# Exploring replacements in a nanobody against TonB

The target is the C-terminal domain of TonB from Neisseria meningitidis serogroup C.

Target sequence: KGNPLRANGSIPRPAYPTLSMENDEQGTVVLSVLVSPGGHVESVKIVKSSGFSRLDNAARKAAQNGHFQANAWTEFKVPVKFELN

Starting nanobody, numbered sequentially along the chain: QVQLQESGGGLVQPGGSLRLSCAASGFTFSSYLMSWVRQAPGEGREWVSDILGDGRITFYADSVKGRFTIARDNVKNTLYLLMDSLKSDDTAVYYCARAKDNIFSPRRTYDHWGQGTQVTVSS

All structures and binding changes here are computational predictions, unconfirmed by measurement.

## R56→W and N102→W

Q: Do R56→W in CDR2 and N102→W in CDR3 leave binding intact?

A: No, they impair predicted binding. W56 adds contacts with TonB R6 and N8, while W102 rests against TonB T28 and P79 to K81. However, the nanobody shifts, and its I57 loses packing against TonB G9 and F76. The added bulk may disturb the existing fit.

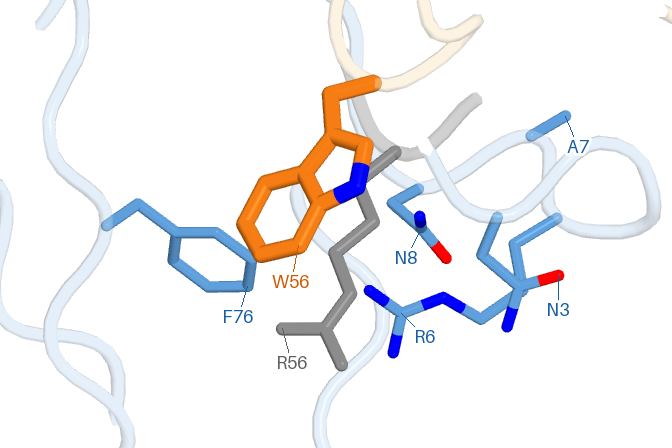
R56→W near TonB R6, N8 and F76, with the old side chain gray, the new one orange and target residues blue. These views use one predicted model apiece and draw its polar contacts as dashes; the text goes by what most predictions agree on, which may be fewer bonds.

## I57→F

Q: Is I57→F in CDR2 expected to enhance or reduce affinity?

A: It is expected to reduce it sharply. I57 nestles against TonB G9, I11 and F76, whereas the candidate cannot be placed reliably. A rigid ring may not fit where the branched side chain does.

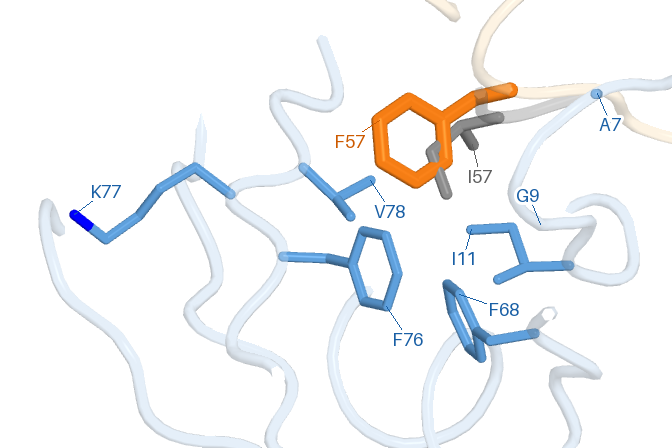
I57→F with TonB G9, I11, F68 and F76.

## R56→S

Q: Does R56→S weaken or strengthen the nanobody's grip?

A: It weakens the predicted grip. R56 lies against TonB F76 and shares a backbone hydrogen bond with TonB G9. Serine may be too short for that packing, though the new pose is too uncertain to tell.

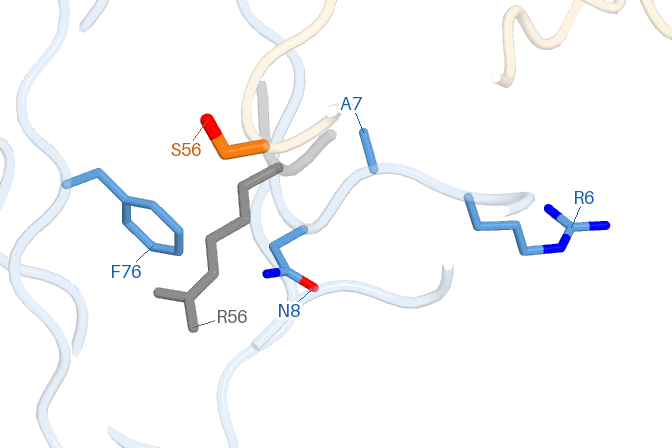
R56→S with TonB R6, N8 and F76.

## T58→N and F104→E

Q: Does binding survive T58→N in CDR2 and F104→E in CDR3?

A: Predicted binding suffers badly, and no dependable pose emerges. T58 pairs with the backbone of TonB G9 and I11, and F104 covers TonB P14. A charge beside that nonpolar proline could be costly, but either replacement may be responsible.

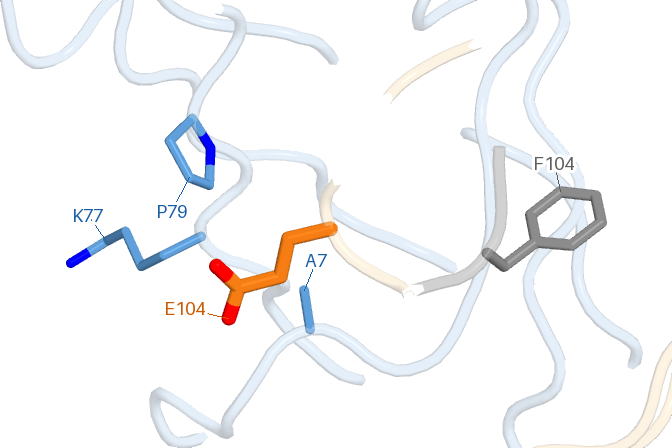
F104→E with TonB A7, K77 and P79, the old binder overlaid on the new pose.

## T58→A and F104→Y

Q: Should T58→A with F104→Y raise or lower affinity?

A: Neither is expected. A58 loses threonine's side-chain hydrogen bond to TonB G9 but preserves the backbone pairing. Y104, still aromatic, stays on TonB P14 and adds contacts with TonB P79 and V80. The starting nanobody remains the running best.

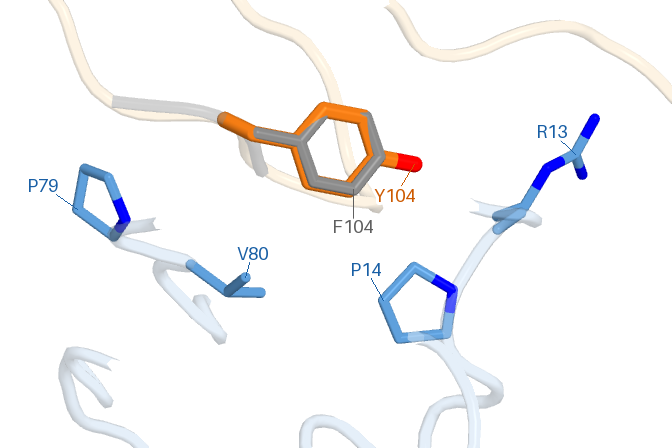
F104→Y with TonB R13, P14, P79 and V80.

## R56→L and S105→K

Q: Do R56→L and the CDR3 replacement S105→K loosen or tighten the grip?

A: They loosen the modelled grip. L56 still touches TonB F76. K105 trades serine's hydrogen bond to the TonB K81 backbone for a salt bridge with TonB E83, while bringing positive charge near that same K81. These mixed changes reveal no clear culprit.

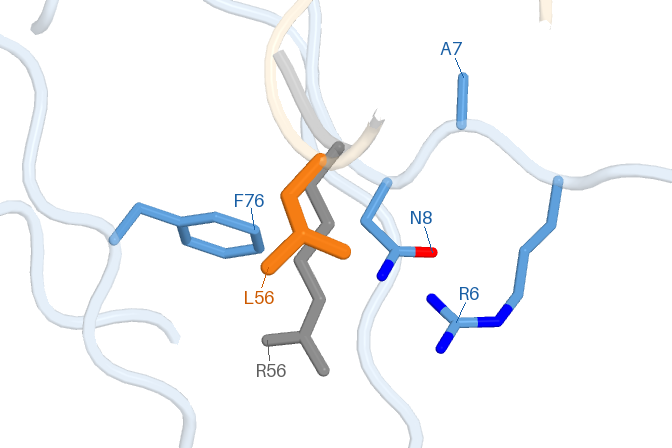
R56→L with TonB R6, N8 and F76.

## I103→T

Q: Does I103→T in CDR3 preserve binding?

A: Yes, and predicted binding improves, making this candidate the running best. T103 keeps isoleucine's contacts with TonB P79 and K81 but drops TonB V80. The contacts do not explain the gain; perhaps a smaller, more polar side chain suits this spot beside a lysine.

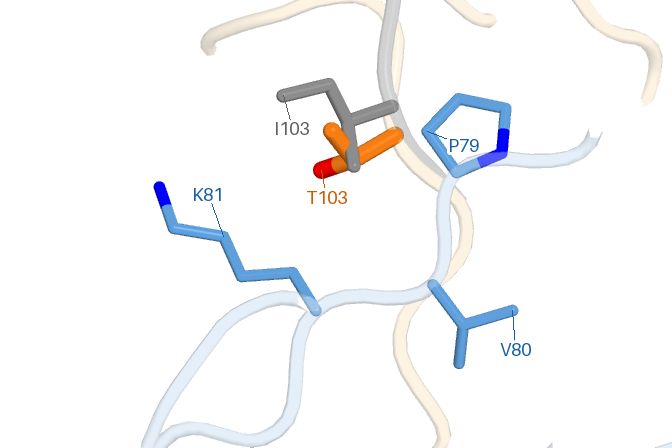
I103→T with TonB P79, V80 and K81.

## T109→S

Q: Is T109→S in CDR3 likely to enhance or reduce affinity?

A: It probably reduces predicted affinity, so T109 stays. Threonine only grazes TonB N85, and serine only grazes TonB E83. Elsewhere, packing against TonB F76 and P14 is lost while contacts with TonB P4 and L5 appear, so any effect may be indirect.

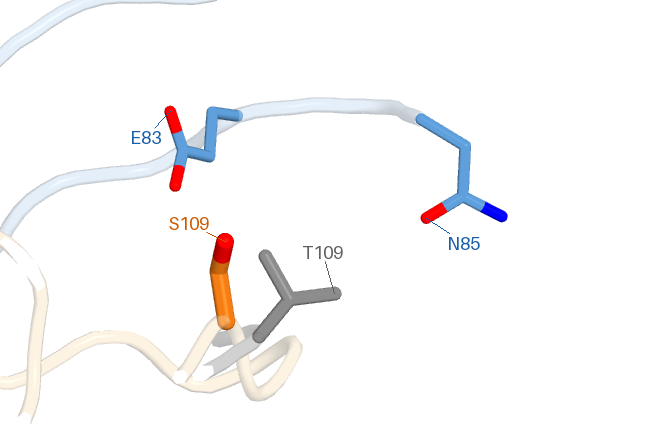
T109→S with TonB E83 and N85.

## P106→F and R107→K

Q: Do P106→F and R107→K in CDR3 weaken or strengthen the hold?

A: They probably weaken the predicted hold. F106 retains proline's packing against TonB P14 and F82 and reaches TonB Y16, which residue 107 leaves. Meanwhile, TonB K81 loses its salt bridge to nanobody D101 and its hydrogen bond to nanobody S105, possibly outweighing the new packing.

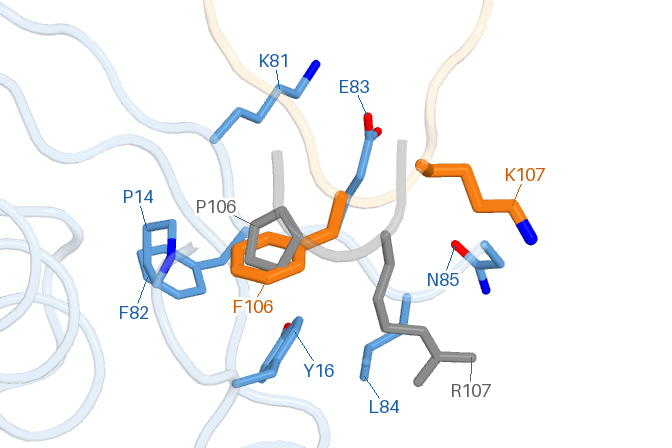
P106→F and R107→K with TonB P14, Y16 and K81 to N85.

## P106→E and R108→Q

Q: Do P106→E and R108→Q in CDR3 leave binding intact?

A: Yes, they improve computed binding, and both join T103 in the running best. E106 gives up proline's packing but gains a backbone hydrogen bond with TonB K81. Neither residue at 108 makes lasting contact. Together the replacements make the loop less positive, which plausibly suits TonB R13 and K81, though their separate contributions are unknown.

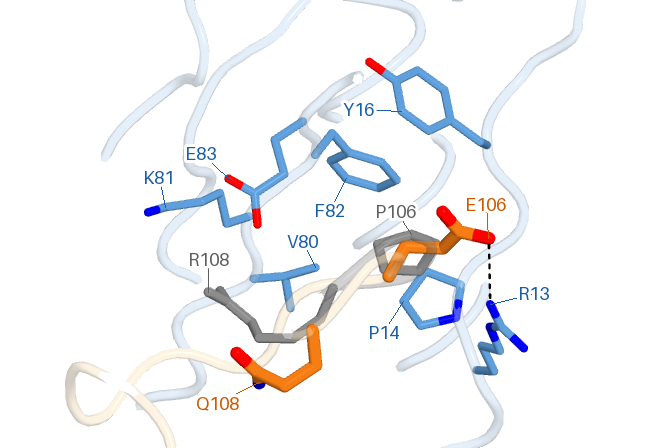
P106→E and R108→Q with TonB R13, P14, K81 and F82.

## R56→S and T58→A

Q: Are R56→S and T58→A expected to enhance or reduce affinity?

A: They are expected to reduce it. Backbone pairing persists, but S56 loses arginine's contact with TonB F76, and A58 lacks the hydroxyl that bonds to TonB G9. This suggests that side chains matter even where the backbones stay paired.

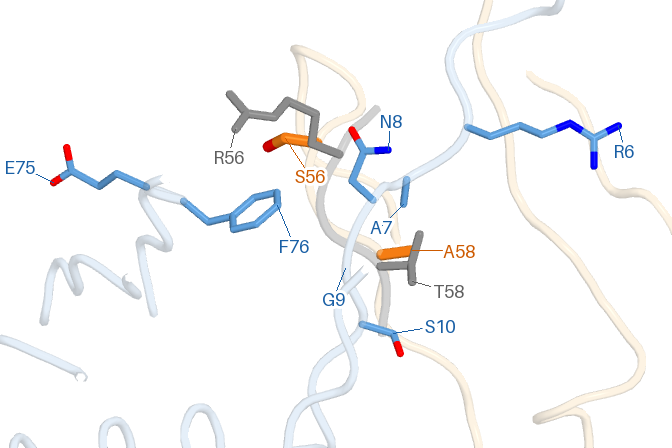
R56→S and T58→A with TonB N8, G9, S10 and F76.

## R56→E and E106→L

Q: Do R56→E and E106→L weaken or strengthen the grip?

A: Neither: the predicted grip hardly changes, and the running best stands. E56 keeps touching TonB F76 and adds a salt bridge with TonB R6. L106 gains packing against TonB R13, P14, Y16 and F82 but loses the backbone bond to TonB K81. Gains and losses may cancel.

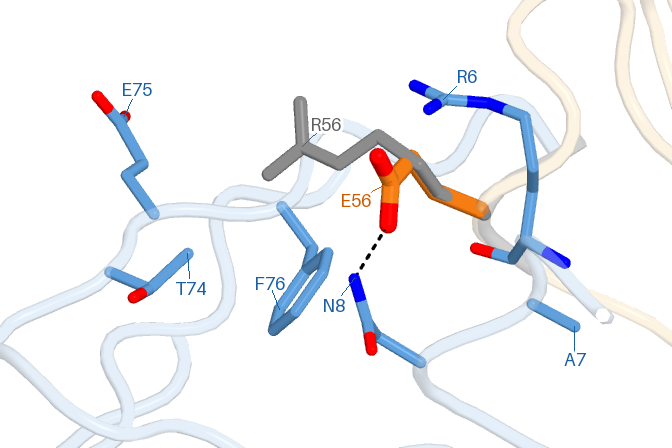
R56→E with TonB R6, N8 and F76.

## F104→Y and E106→P

Q: Does binding hold up with F104→Y and E106→P?

A: Yes, predicted binding is essentially untouched, and neither is carried forward. Y104 reproduces phenylalanine's contacts. P106 exchanges hydrogen bonds with TonB R13 and K81 for packing against TonB F82. Glutamate therefore seems dispensable at 106, at least alongside nanobody Y104 and Q108.

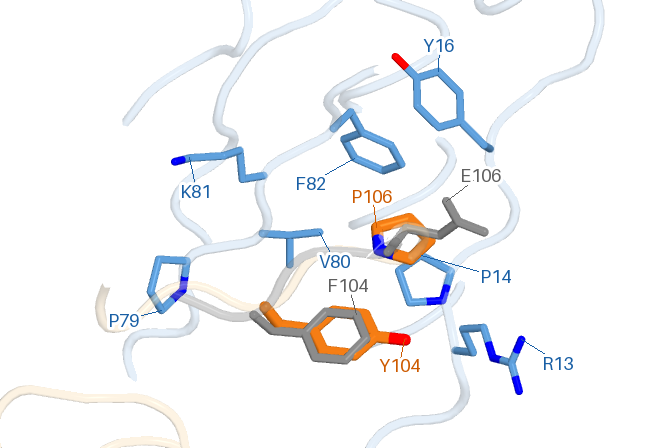
F104→Y and E106→P with TonB R13, P14, K81 and F82.

## G55→Q and F59→W

Q: Should G55→Q and F59→W in CDR2 raise or lower affinity?

A: They are expected to raise it, and both enter the running best. Where glycine only brushes TonB R6, Q55 hydrogen-bonds with TonB N8 and K77. W59 keeps phenylalanine's packing against TonB I11, bonds to that residue's backbone and extends to TonB R13 and V78. This candidate alone cannot separate their effects.

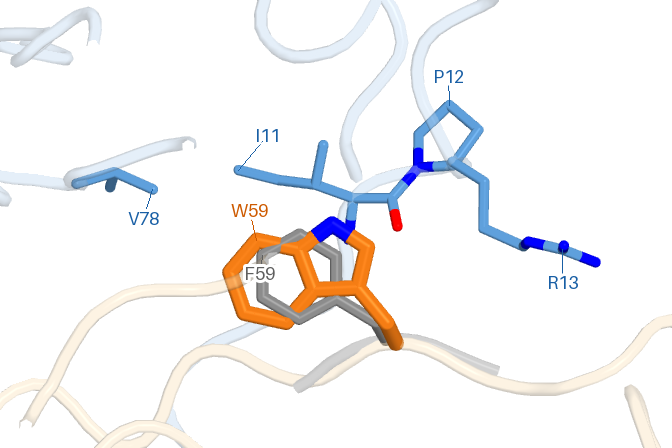
F59→W with TonB I11, P12, R13 and V78.

## W59→F

Q: Does W59→F loosen or tighten the grip?

A: It loosens the predicted grip, so W59 stays. Phenylalanine touches TonB I11 and P14 but loses TonB R13 and V78, and it has no ring NH to offer the TonB I11 backbone. This isolates a benefit of tryptophan, plausibly its broad surface combined with a hydrogen bond donor.

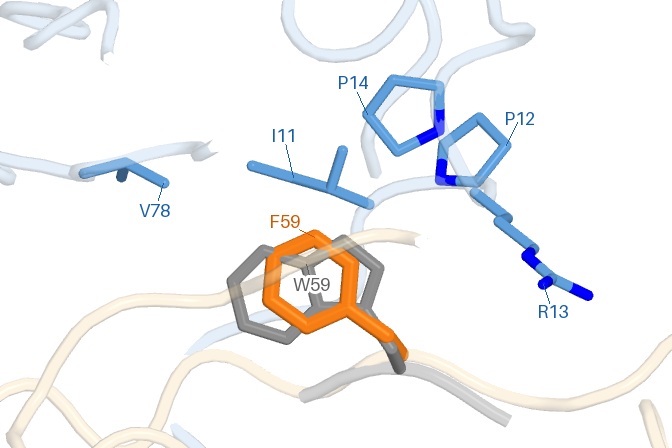
W59→F with TonB I11, R13, P14 and V78.

## Q55→G

Q: Does Q55→G leave binding intact?

A: Yes, modelled binding is about the same. Glutamine's bonds with TonB N8 and K77 disappear, while nanobody R56 regains contact with TonB G9 and F76. Q55 remains in the running best, but W59 appears to account for most of their joint gain.

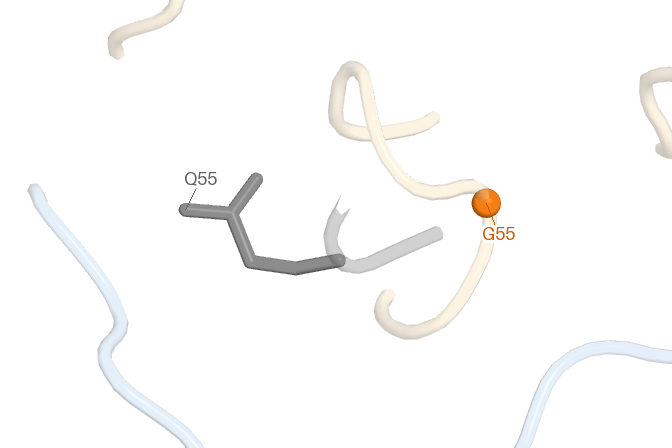
Q55→G, with the old binder overlaid on the new pose and no TonB residue close enough to draw.

## D54→H and T58→Y

Q: Are D54→H and T58→Y in CDR2 expected to enhance or reduce affinity?

A: They are expected to reduce it greatly. Position 54 has little target contact either way. Y58 keeps the backbone pairing and leans on TonB N8 and G9, but loses threonine's side-chain bond. Nanobody Q55 and R56 also lose hydrogen bonds to TonB N8. The ring may crowd this segment, although H54 could contribute.

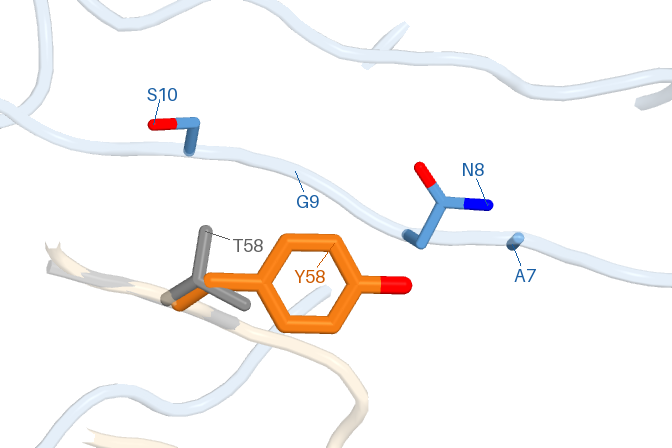
T58→Y with TonB A7, N8, G9 and S10.

## S105→R and R107→H

Q: Do S105→R and R107→H weaken or strengthen the hold?

A: Neither: the predicted hold is essentially unchanged, and the running best stands. R105 replaces a hydrogen bond to TonB E83 with a salt bridge but sits near positive TonB K81. H107 largely loses arginine's contacts with TonB E83 and L84. The effects may offset each other.

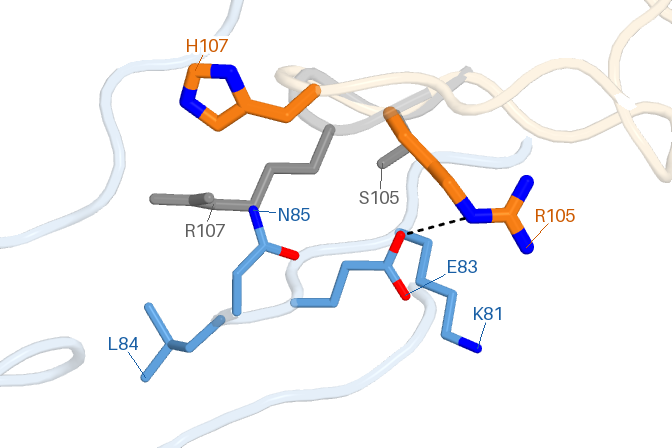
S105→R and R107→H with TonB K81, E83, L84 and N85.

## The resulting nanobody

The best design overall carries G55→Q, F59→W, I103→T, P106→E and R108→Q. It is predicted to bind far better than the starting nanobody, with a confidently modelled interface.

Final sequence: QVQLQESGGGLVQPGGSLRLSCAASGFTFSSYLMSWVRQAPGEGREWVSDILGDQRITWYADSVKGRFTIARDNVKNTLYLLMDSLKSDDTAVYYCARAKDNTFSERQTYDHWGQGTQVTVSS

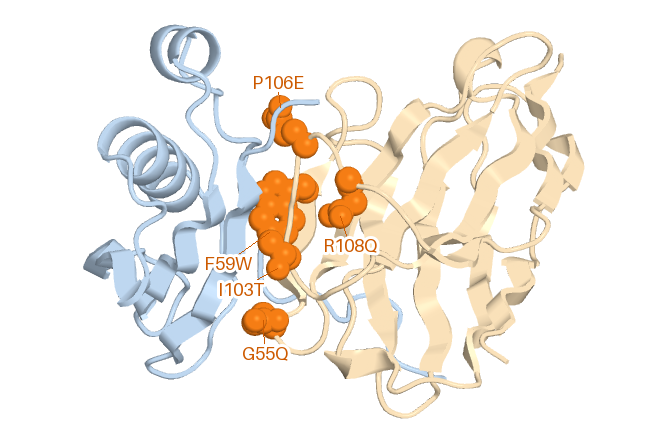
The final complex, with TonB pale blue, the nanobody pale orange and side chains that differ from the start as orange spheres.

## What TonB wants from a binder

The predictions favor backbone pairing by CDR2 along TonB N8 to I11, and by CDR3 with TonB P79 and K81, supported by well-fitted side chains. Framework residues W47, A71 and D73 add contacts with TonB R13, L5 and R6.

In CDR2, the clearest preference is tryptophan at 59, which both packs against TonB I11 and bonds to its backbone. Isoleucine at 57 suits the nonpolar patch of TonB I11, F68 and F76. Position 58 seems best kept small, with threonine adding a hydrogen bond. At 56, arginine does better than serine, and glutamate is tolerated in one pairing. Position 55 accepts glycine or glutamine.

In CDR3, the predictions favor threonine over isoleucine at 103 and accept phenylalanine or tyrosine at 104, against TonB P14. They also favor the less positive combination of E106 and Q108. E106 forms a salt bridge with TonB R13 in the final model, although candidates with leucine or proline there can fare similarly.

The predictions argue against phenylalanine at 57 and serine at 56. Asparagine or tyrosine at 58, glutamate at 104 and tryptophans at 56 and 102 also look risky, though each appears only alongside another replacement. Extra contacts alone do not ensure better predicted binding, especially when they displace existing ones.